# Side-chain replacements in a minibinder modelled against CutA

The starting design was a 70-residue minibinder with three helices, two of which lay against the bacterial divalent-cation tolerance protein CutA. All structures and binding changes reported here are computed predictions, not observations.

Target sequence: MAETNGHCVILTTCPSREEAHRLASLLVRGHLAACVQITEITSCYEWKGEVKTEPEQLLFIKALSDAFGEIERLITENHSYEVPEIVQIPIERGYPPYLRWIDEVTGS

Starting binder sequence: GAEALRRLLRRLYGEQARRYIKQLAETPSEEEAERLSRQVYELRKAKRQSLTASEAEDRRRLRAFREAYN

Structure prediction before any mutation:
Amino acid sequence: MAETNGHCVILTTCPSREEAHRLASLLVRGHLAACVQITEITSCYEWKGEVKTEPEQLLFIKALSDAFGEIERLITENHSYEVPEIVQIPIERGYPPYLRWIDEVTGS
Amino acid sequence: GAEALRRLLRRLYGEQARRYIKQLAETPSEEEAERLSRQVYELRKAKRQSLTASEAEDRRRLRAFREAYN
């Protein structure tokens, strides 16, 4: 049995619900993520000297920590942004049956 | 050696799973998507598990992989 280093939430954003759902489906069907939660957000950022406010979709990707590279590759290959937000937040503590479920559905 | 064979098999399983994930991105039918997803699961499971206690079984698995995908 292979050991895992832990579990994480990976964050990324998409400009539309359609793209968010497509990406989530790829992650789950590809067994890279156990679950992808999607929510509408408002992003505020500076671009070319102006403060922009844009609606986006935020994805919470539940996965094994050692899957980051594979998830990063899938996201960059299937994302409309040239430089998408992709950040990993390790799960310091989780409800053990939920963490085991992540292991099971991602092939651990 | 046995460790090199294990590394090769893990790489081959991972690469094949990635190829099927690319096919999933090509918007296949629901039935085909389910089939591809099941194949990806089995390949990823094989990659993450200890392959076997014996080198002979791993060599058999390598031959089967090459016949199926090469």

The binder's first helix rested on target Leu26, Arg29 and Gly30. Its second helix ran from target Arg29 past the loop residue His31 to the acidic Asp66 and Glu70 and the C-terminal tail. Each candidate was built from, and compared with, the best design up to that point, called the working design. Replacements always refer to binder residues.

## 1. Lys45 to His and Ser50 to Arg

This variant was predicted to bind much less strongly than the working design, which was still the starting sequence. Both lysine and histidine at position 45 only grazed target Gly107, and position 50 had no lasting target contact in either form. The contacts did not explain the loss, and the pair was discarded.

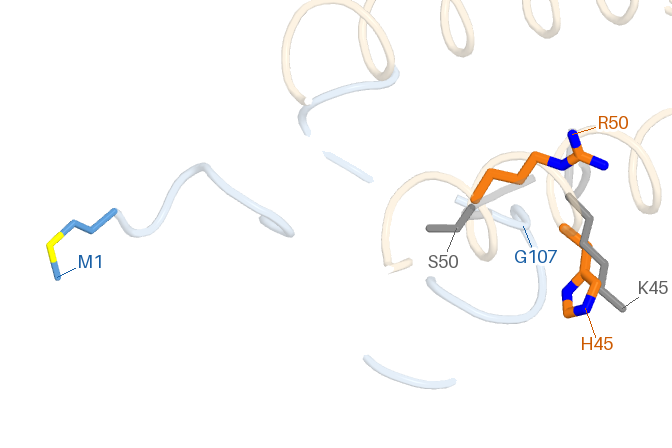
Lys45 to His and Ser50 to Arg near target Met1 and Gly107, with old side chains gray, new ones orange and target residues blue. Only one of the repeated predictions is pictured each time, with dashes for its possible hydrogen bonds; the text goes by what most predictions agree on, which may be fewer bonds.

## 2. Ala25 to Ser and Ser50 to Gly

Versus the working design, this candidate bound about equally well in the model. Ser25 rested on target Leu26 as alanine had, suggesting that another small side chain fitted there, while position 50 remained free of steady contacts. Neither replacement was kept.

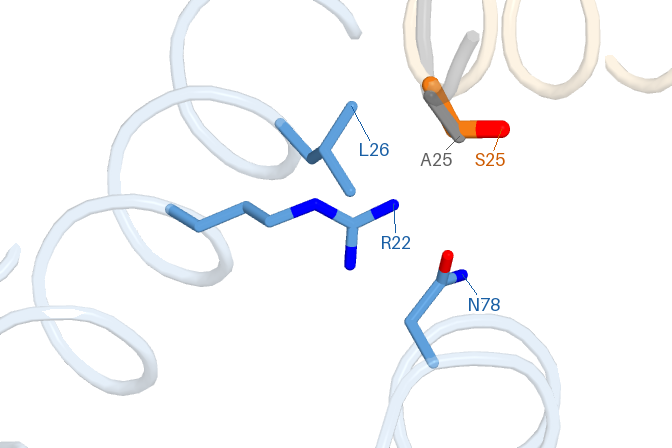
Ala25 to Ser, shown with target Arg22, Leu26 and Asn78.

## 3. Ala33 to Ile and Val40 to Ile

With these replacements, the modelled complex appeared far less stable, and the binder could not be placed reliably. Ala33 had lain against target Arg29, and Val40 against target Gly30 and His31. Added bulk at one of these sites may have kept the second helix from seating, though the pair did not reveal which. The candidate was dropped.

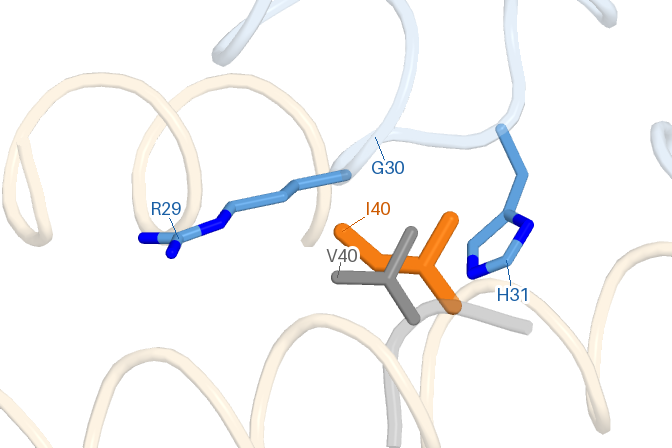
Val40 to Ile, shown with target Arg29, Gly30 and His31.

## 4. Lys45 to Asn

After this replacement, the binder was expected to grip the target more loosely, and Lys45 was retained. Asparagine, like lysine, merely brushed target Gly107, so the contacts offered no explanation. Since histidine had also featured in a weaker prediction, lysine's charge or its compatibility with a helix may have mattered.

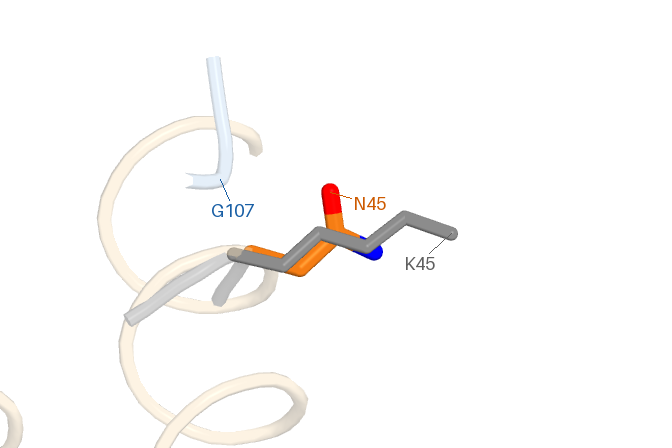
Lys45 to Asn beside target Gly107.

## 5. Arg18 to Thr and Ala25 to Val

This form performed far worse than the working design in the prediction and was set aside. Arg18 had sat near the like-charged target Arg73, and Ala25 against target Leu26, but the variant had no dependable bound position. Threonine and valine both branch close to the backbone, which suits helices poorly, and valine may also have crowded Leu26.

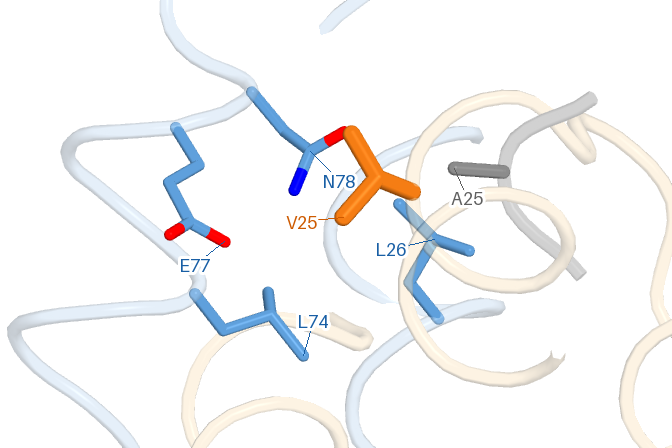
Ala25 to Val, overlaid on the earlier design's position, with target Leu26, Leu74, Glu77 and Asn78.

## 6. Ala33 to Leu and Arg44 to Ala

The predicted effect on binding was strongly detrimental, leaving the binder's placement uncertain. Arg44 had lain along target His31, hydrogen-bonded to its backbone and formed a salt bridge with target Glu70, none of which an alanine side chain could do. Leucine also enlarged position 33 beside target Arg29. Either change could have been responsible, and neither was kept.

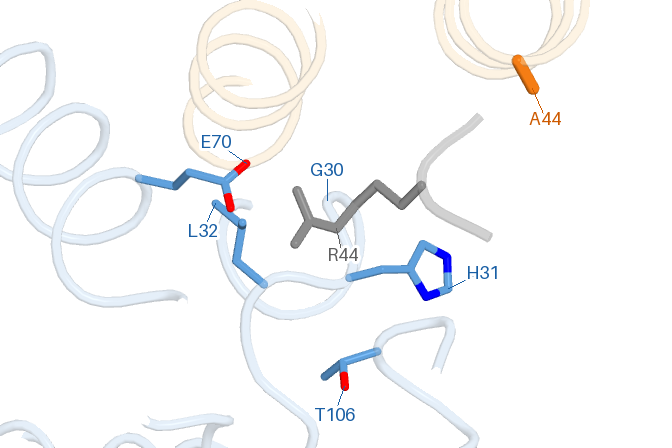
Arg44 to Ala, superimposed on the earlier complex, with target Gly30, His31, Leu32, Glu70 and Thr106.

## 7. Arg18 to Met and Val40 to Leu

This variant was predicted to bind about as strongly as the working design and was not adopted. Met18 removed a like-charge pairing and lay against target Arg73 and Leu74, while Leu40 touched target Gly30 but no longer His31. Binder Ile21 shifted from target Gly30 to Leu74, and the hydrogen bond from binder Arg44 moved from the His31 backbone to that of Gly30. Gains and losses may have cancelled.

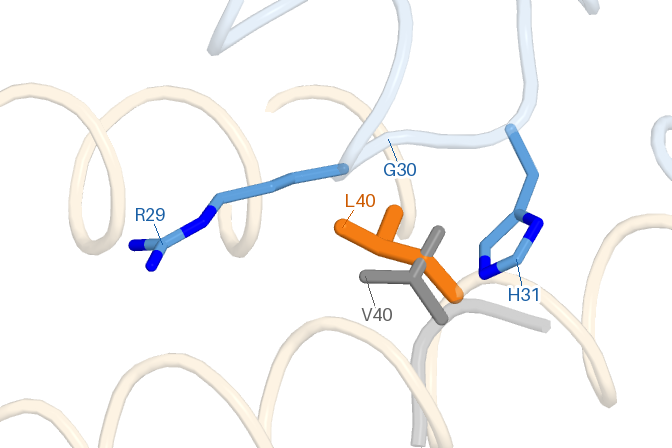
Val40 to Leu, shown with target Arg29, Gly30 and His31.

## 8. Glu30 to Ile

Relative to the working design, this candidate bound far worse in the model, with no trustworthy arrangement on the target. Glu30, in the second helix, had formed a salt bridge with target Arg29. Isoleucine could not pair with that charge, and because the replacement came alone, it marked the glutamate as important. Glu30 stayed.

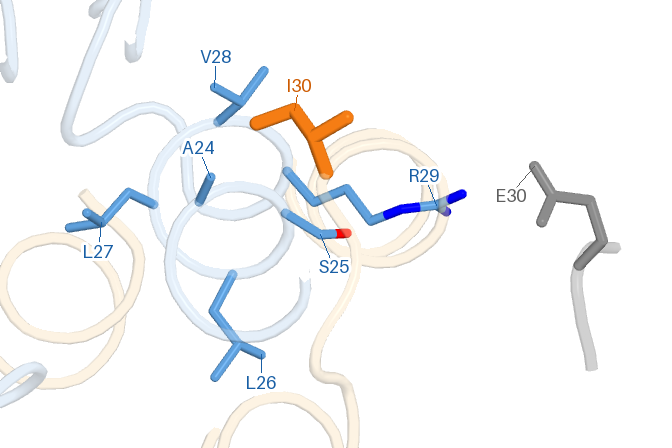
Glu30 to Ile, overlaid on the earlier design's position, with target Ala24 through Arg29.

## 9. Val40 to Ile and Arg44 to Gln

Carrying this pair, the modelled complex appeared more stable, and the candidate became the working design. Ile40 covered target Gly30 and His31 as valine had. Gln44 gave up arginine's contacts with target His31 and Glu70 and hydrogen-bonded to the Gly30 backbone, while binder Ile21 gained contact with target Leu74.

A shorter, neutral hydrogen-bond donor may have let the helix settle better, although the credit could not be divided between the replacements. The tolerance of Ile40 here pointed to Ile33 as the likelier problem in candidate 3.

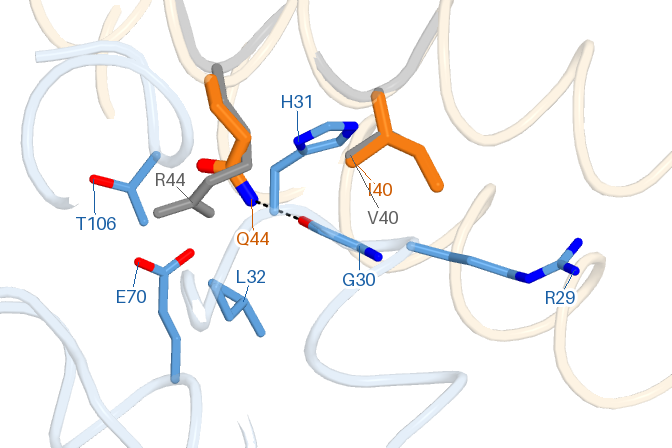
Arg44 to Gln and Val40 to Ile, with target Arg29, Gly30, His31, Leu32, Glu70 and Thr106.

## 10. Ala25 to Pro and Arg48 to Lys

Once these replacements were made, the predicted grip was far looser and the binding geometry was unresolved. Proline probably distorted the first helix where Ala25 had met target Leu26. Lysine preserved the charge of Arg48, but not the broad end group of a side chain that had paired with target Asp66 and lain against Gly107 and Ser108. Both replacements were discarded, their effects unseparated.

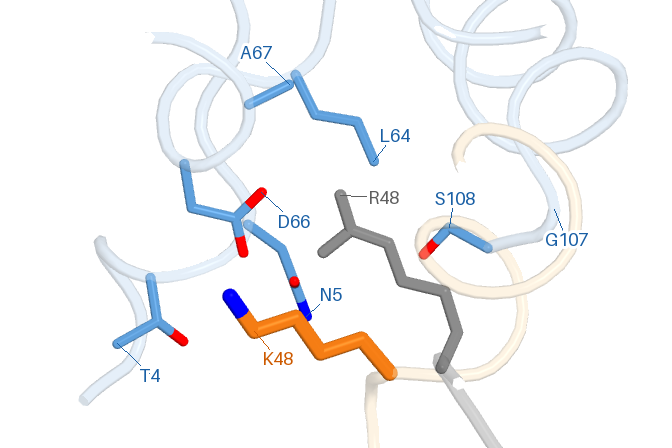
Arg48 to Lys, superimposed on the earlier complex, with target residues including Leu64, Asp66, Gly107 and Ser108.

## 11. Gly14 to Ile

The Ile14 form was predicted to perform better than the working design and replaced it. Glycine, in the first helix, had scarcely reached target Glu70, whereas isoleucine lay against it. New salt bridges joined binder Glu15 to target Arg73 and binder Arg18 to target Glu77. Binder Lys45 closed on target Gly107, although binder Ile21 lost touch with target Leu32. Replacing flexible glycine plausibly both filled a gap and steadied the helix.

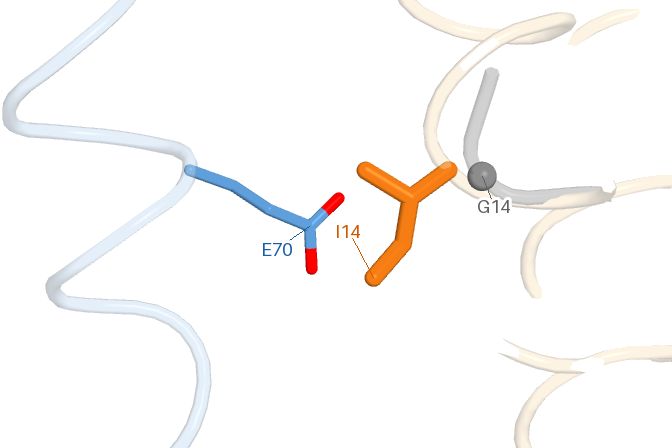
Gly14 to Ile beside target Glu70.

## 12. Ile14 to Tyr and Ala33 to Tyr

The computed effect on binding was highly unfavorable, and the pair was rejected. Tyr14 still lay against target Glu70, and Tyr33 pressed on target Arg29, which Ala33 by then only skimmed. Binder Lys45 lost its contact with target Gly107. These modest differences did not account for so large a drop, though it was consistent with the earlier candidates that enlarged position 33.

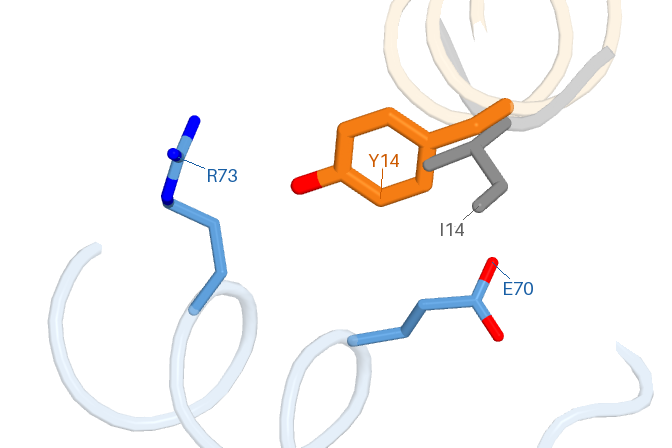
Ile14 to Tyr, shown with target Glu70 and Arg73.

## 13. Asp58 to Leu and Arg61 to Met

This variant was predicted to bind more strongly and became the working design. Both positions lay in the third helix, with no persistent target contact before or after. The only interface gain was binder Gln44 settling against target His31. The benefit was presumably indirect, perhaps because nonpolar, helix-friendly residues stabilized the binder's own fold.

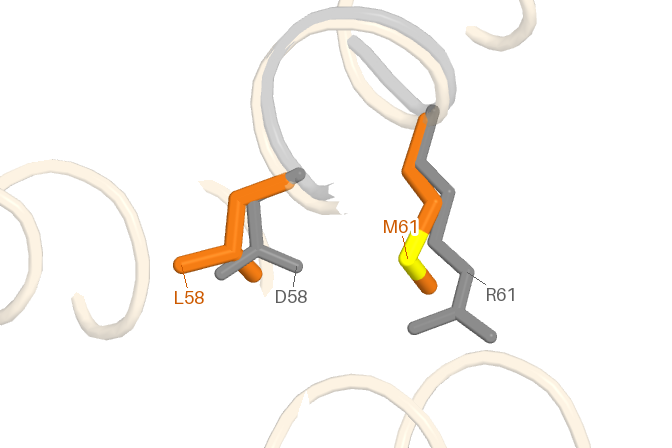
Asp58 to Leu and Arg61 to Met, with no target residue close enough to be drawn.

## 14. Lys47 to Leu

Compared with the working design, this candidate bound far worse in the model. Lys47 had formed a salt bridge with target Glu70, whereas leucine found no steady partner, and binder Gln44 slipped off target His31. With Arg44 already replaced, this acidic site had probably come to rely on the lysine, which was retained.

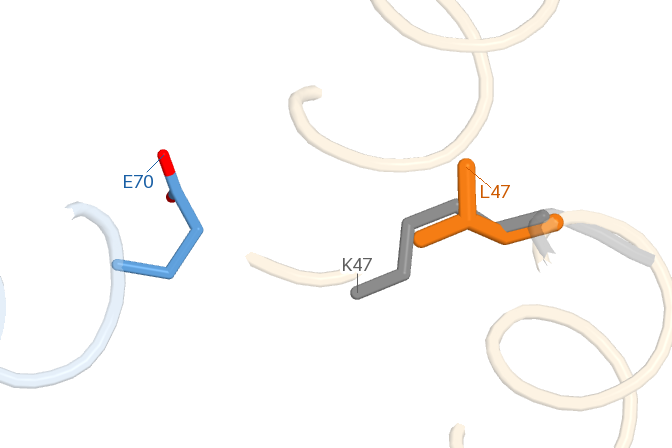
Lys47 to Leu beside target Glu70.

## 15. Arg10 to Gln and Leu24 to Asn

With this pair, the predicted complex appeared much less stable, and no clear binding mode emerged. Arg10 had only lightly touched target Asp66 and Glu70, while Leu24 had rested on target Arg29. Short, polar asparagine probably covered arginine's hydrocarbon stem poorly, but losing a positive charge near the acidic residues could also have contributed. The candidate was dropped.

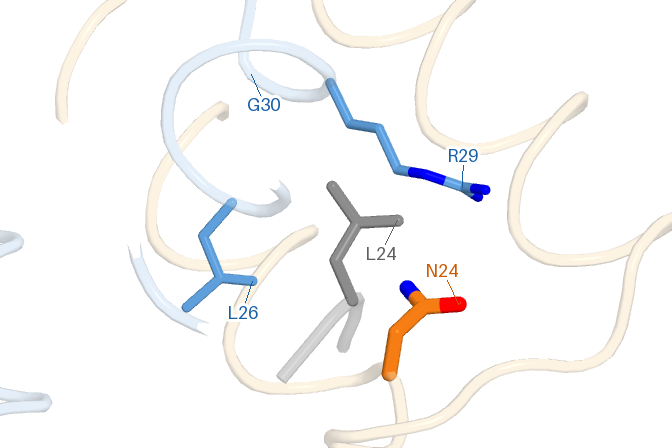
Leu24 to Asn, overlaid on the earlier design's position, with target Leu26, Arg29 and Gly30.

## 16. Tyr41 to Phe and Lys47 to Arg

These replacements were expected to loosen the binder's hold and were not kept. Phe41 preserved the ring's contacts with target His31, Val105 and Gly107, but lacked the hydroxyl that had bonded to the target Glu104 backbone. Arg47 maintained the salt bridge with target Glu70, while binder Gln44 lost contact with His31. The missing hydrogen bond was a plausible cause, though it was not tested alone.

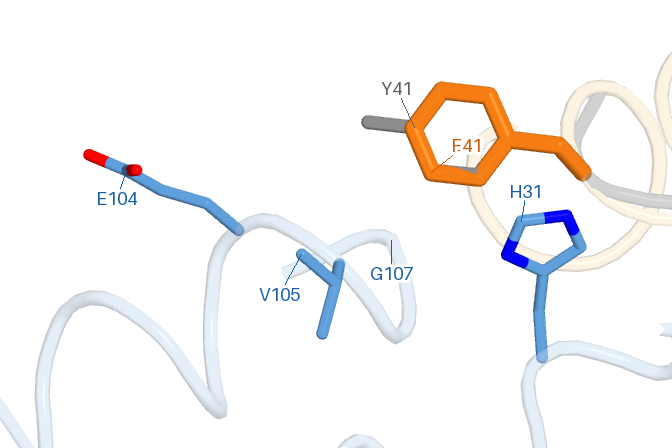
Tyr41 to Phe, shown with target His31, Glu104, Val105 and Gly107.

## 17. Ile40 to Leu and Gln44 to Asn

This form was modelled as performing worse than the working design, which stood unchanged. Leu40 touched target Gly30 as isoleucine had. Asn44 hydrogen-bonded to the target backbone at Gly30 and His31 but no longer lay against His31, and binder Ile21 lost contact with Gly30. The added hydrogen bonding apparently did not compensate for poorer packing.

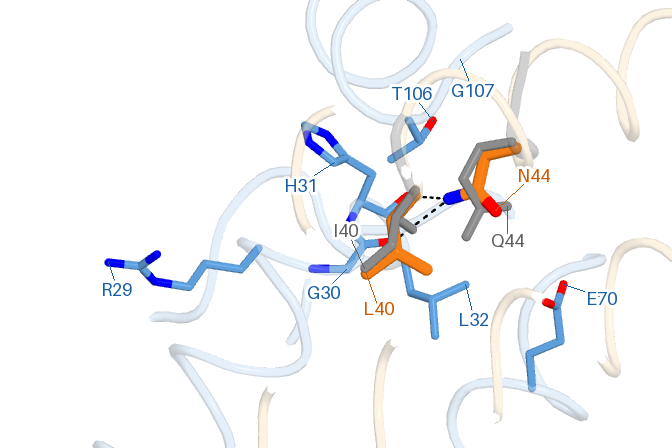
Gln44 to Asn and Ile40 to Leu, with target residues including Gly30, His31 and Glu70.

## 18. Leu24 to Asn and Ala25 to Thr

The predicted effect on binding was severely detrimental, and the binder's position could not be established. Leu24 and Ala25 had met target Arg29 and Leu26, respectively. The result echoed the earlier candidates containing Asn24 or a branched residue at position 25, so either replacement could have disrupted this patch. Neither was kept.

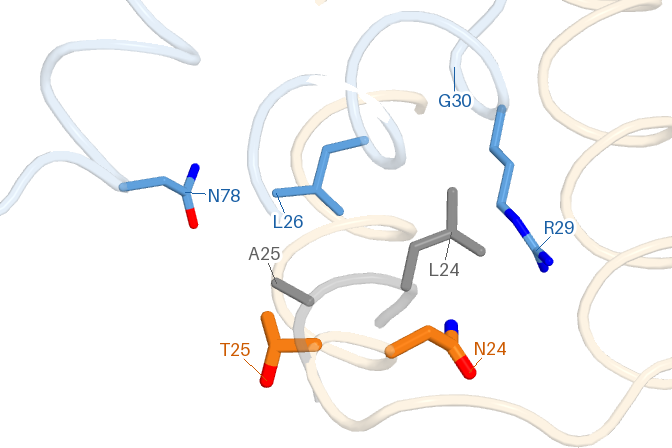
Leu24 to Asn and Ala25 to Thr, superimposed on the earlier complex, with target Leu26, Arg29, Gly30 and Asn78.

## The final design

Candidate 13 was the best overall, combining Gly14 to Ile, Val40 to Ile, Arg44 to Gln, Asp58 to Leu and Arg61 to Met. It was predicted to bind far better than the starting design, with a confidently modelled interface.

Final binder sequence: GAEALRRLLRRLYIEQARRYIKQLAETPSEEEAERLSRQIYELQKAKRQSLTASEAELRRMLRAFREAYN

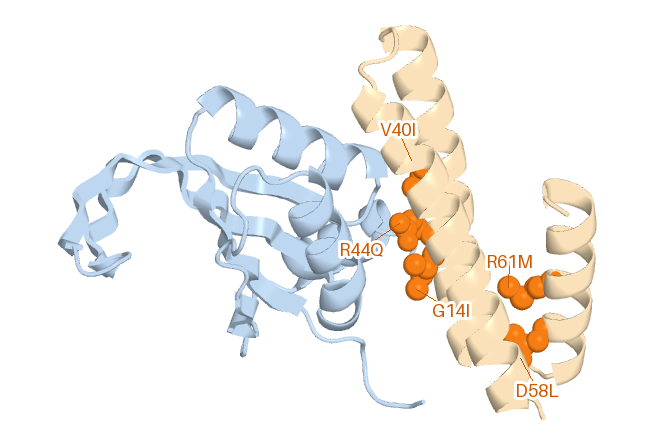
The whole final complex, with the target pale blue, the binder pale orange and side chains that differ from the start as orange spheres.

## What the predictions favored

The predictions favored complementary charges around the interface, most clearly binder Glu30 opposite target Arg29 and binder Lys47 opposite target Glu70. Binder Glu15, Arg18 and Arg48 also paired with target Arg73, Glu77 and Asp66, respectively. Lysine was preferred at position 45 despite its slight contact.

At the center, the favored arrangement put nonpolar binder Ile21 and Ile40 over target Gly30, with polar Ser37 and Gln44 hydrogen-bonding along target Arg29 to His31. Ser37 and Ile21 were never varied. Binder Tyr41 supplied a ring against His31 and a hydroxyl for the Glu104 backbone. Isoleucine was favored over glycine at position 14, and the nonpolar pair at 58 and 61 helped without touching the target.

The predictions argued against nonpolar replacements for Glu30 or Lys47. With less certainty, because these changes always came in pairs, they also disfavored large residues at 33, anything bulkier than alanine or serine at 25, asparagine in place of Leu24, and shortening position 44 below glutamine.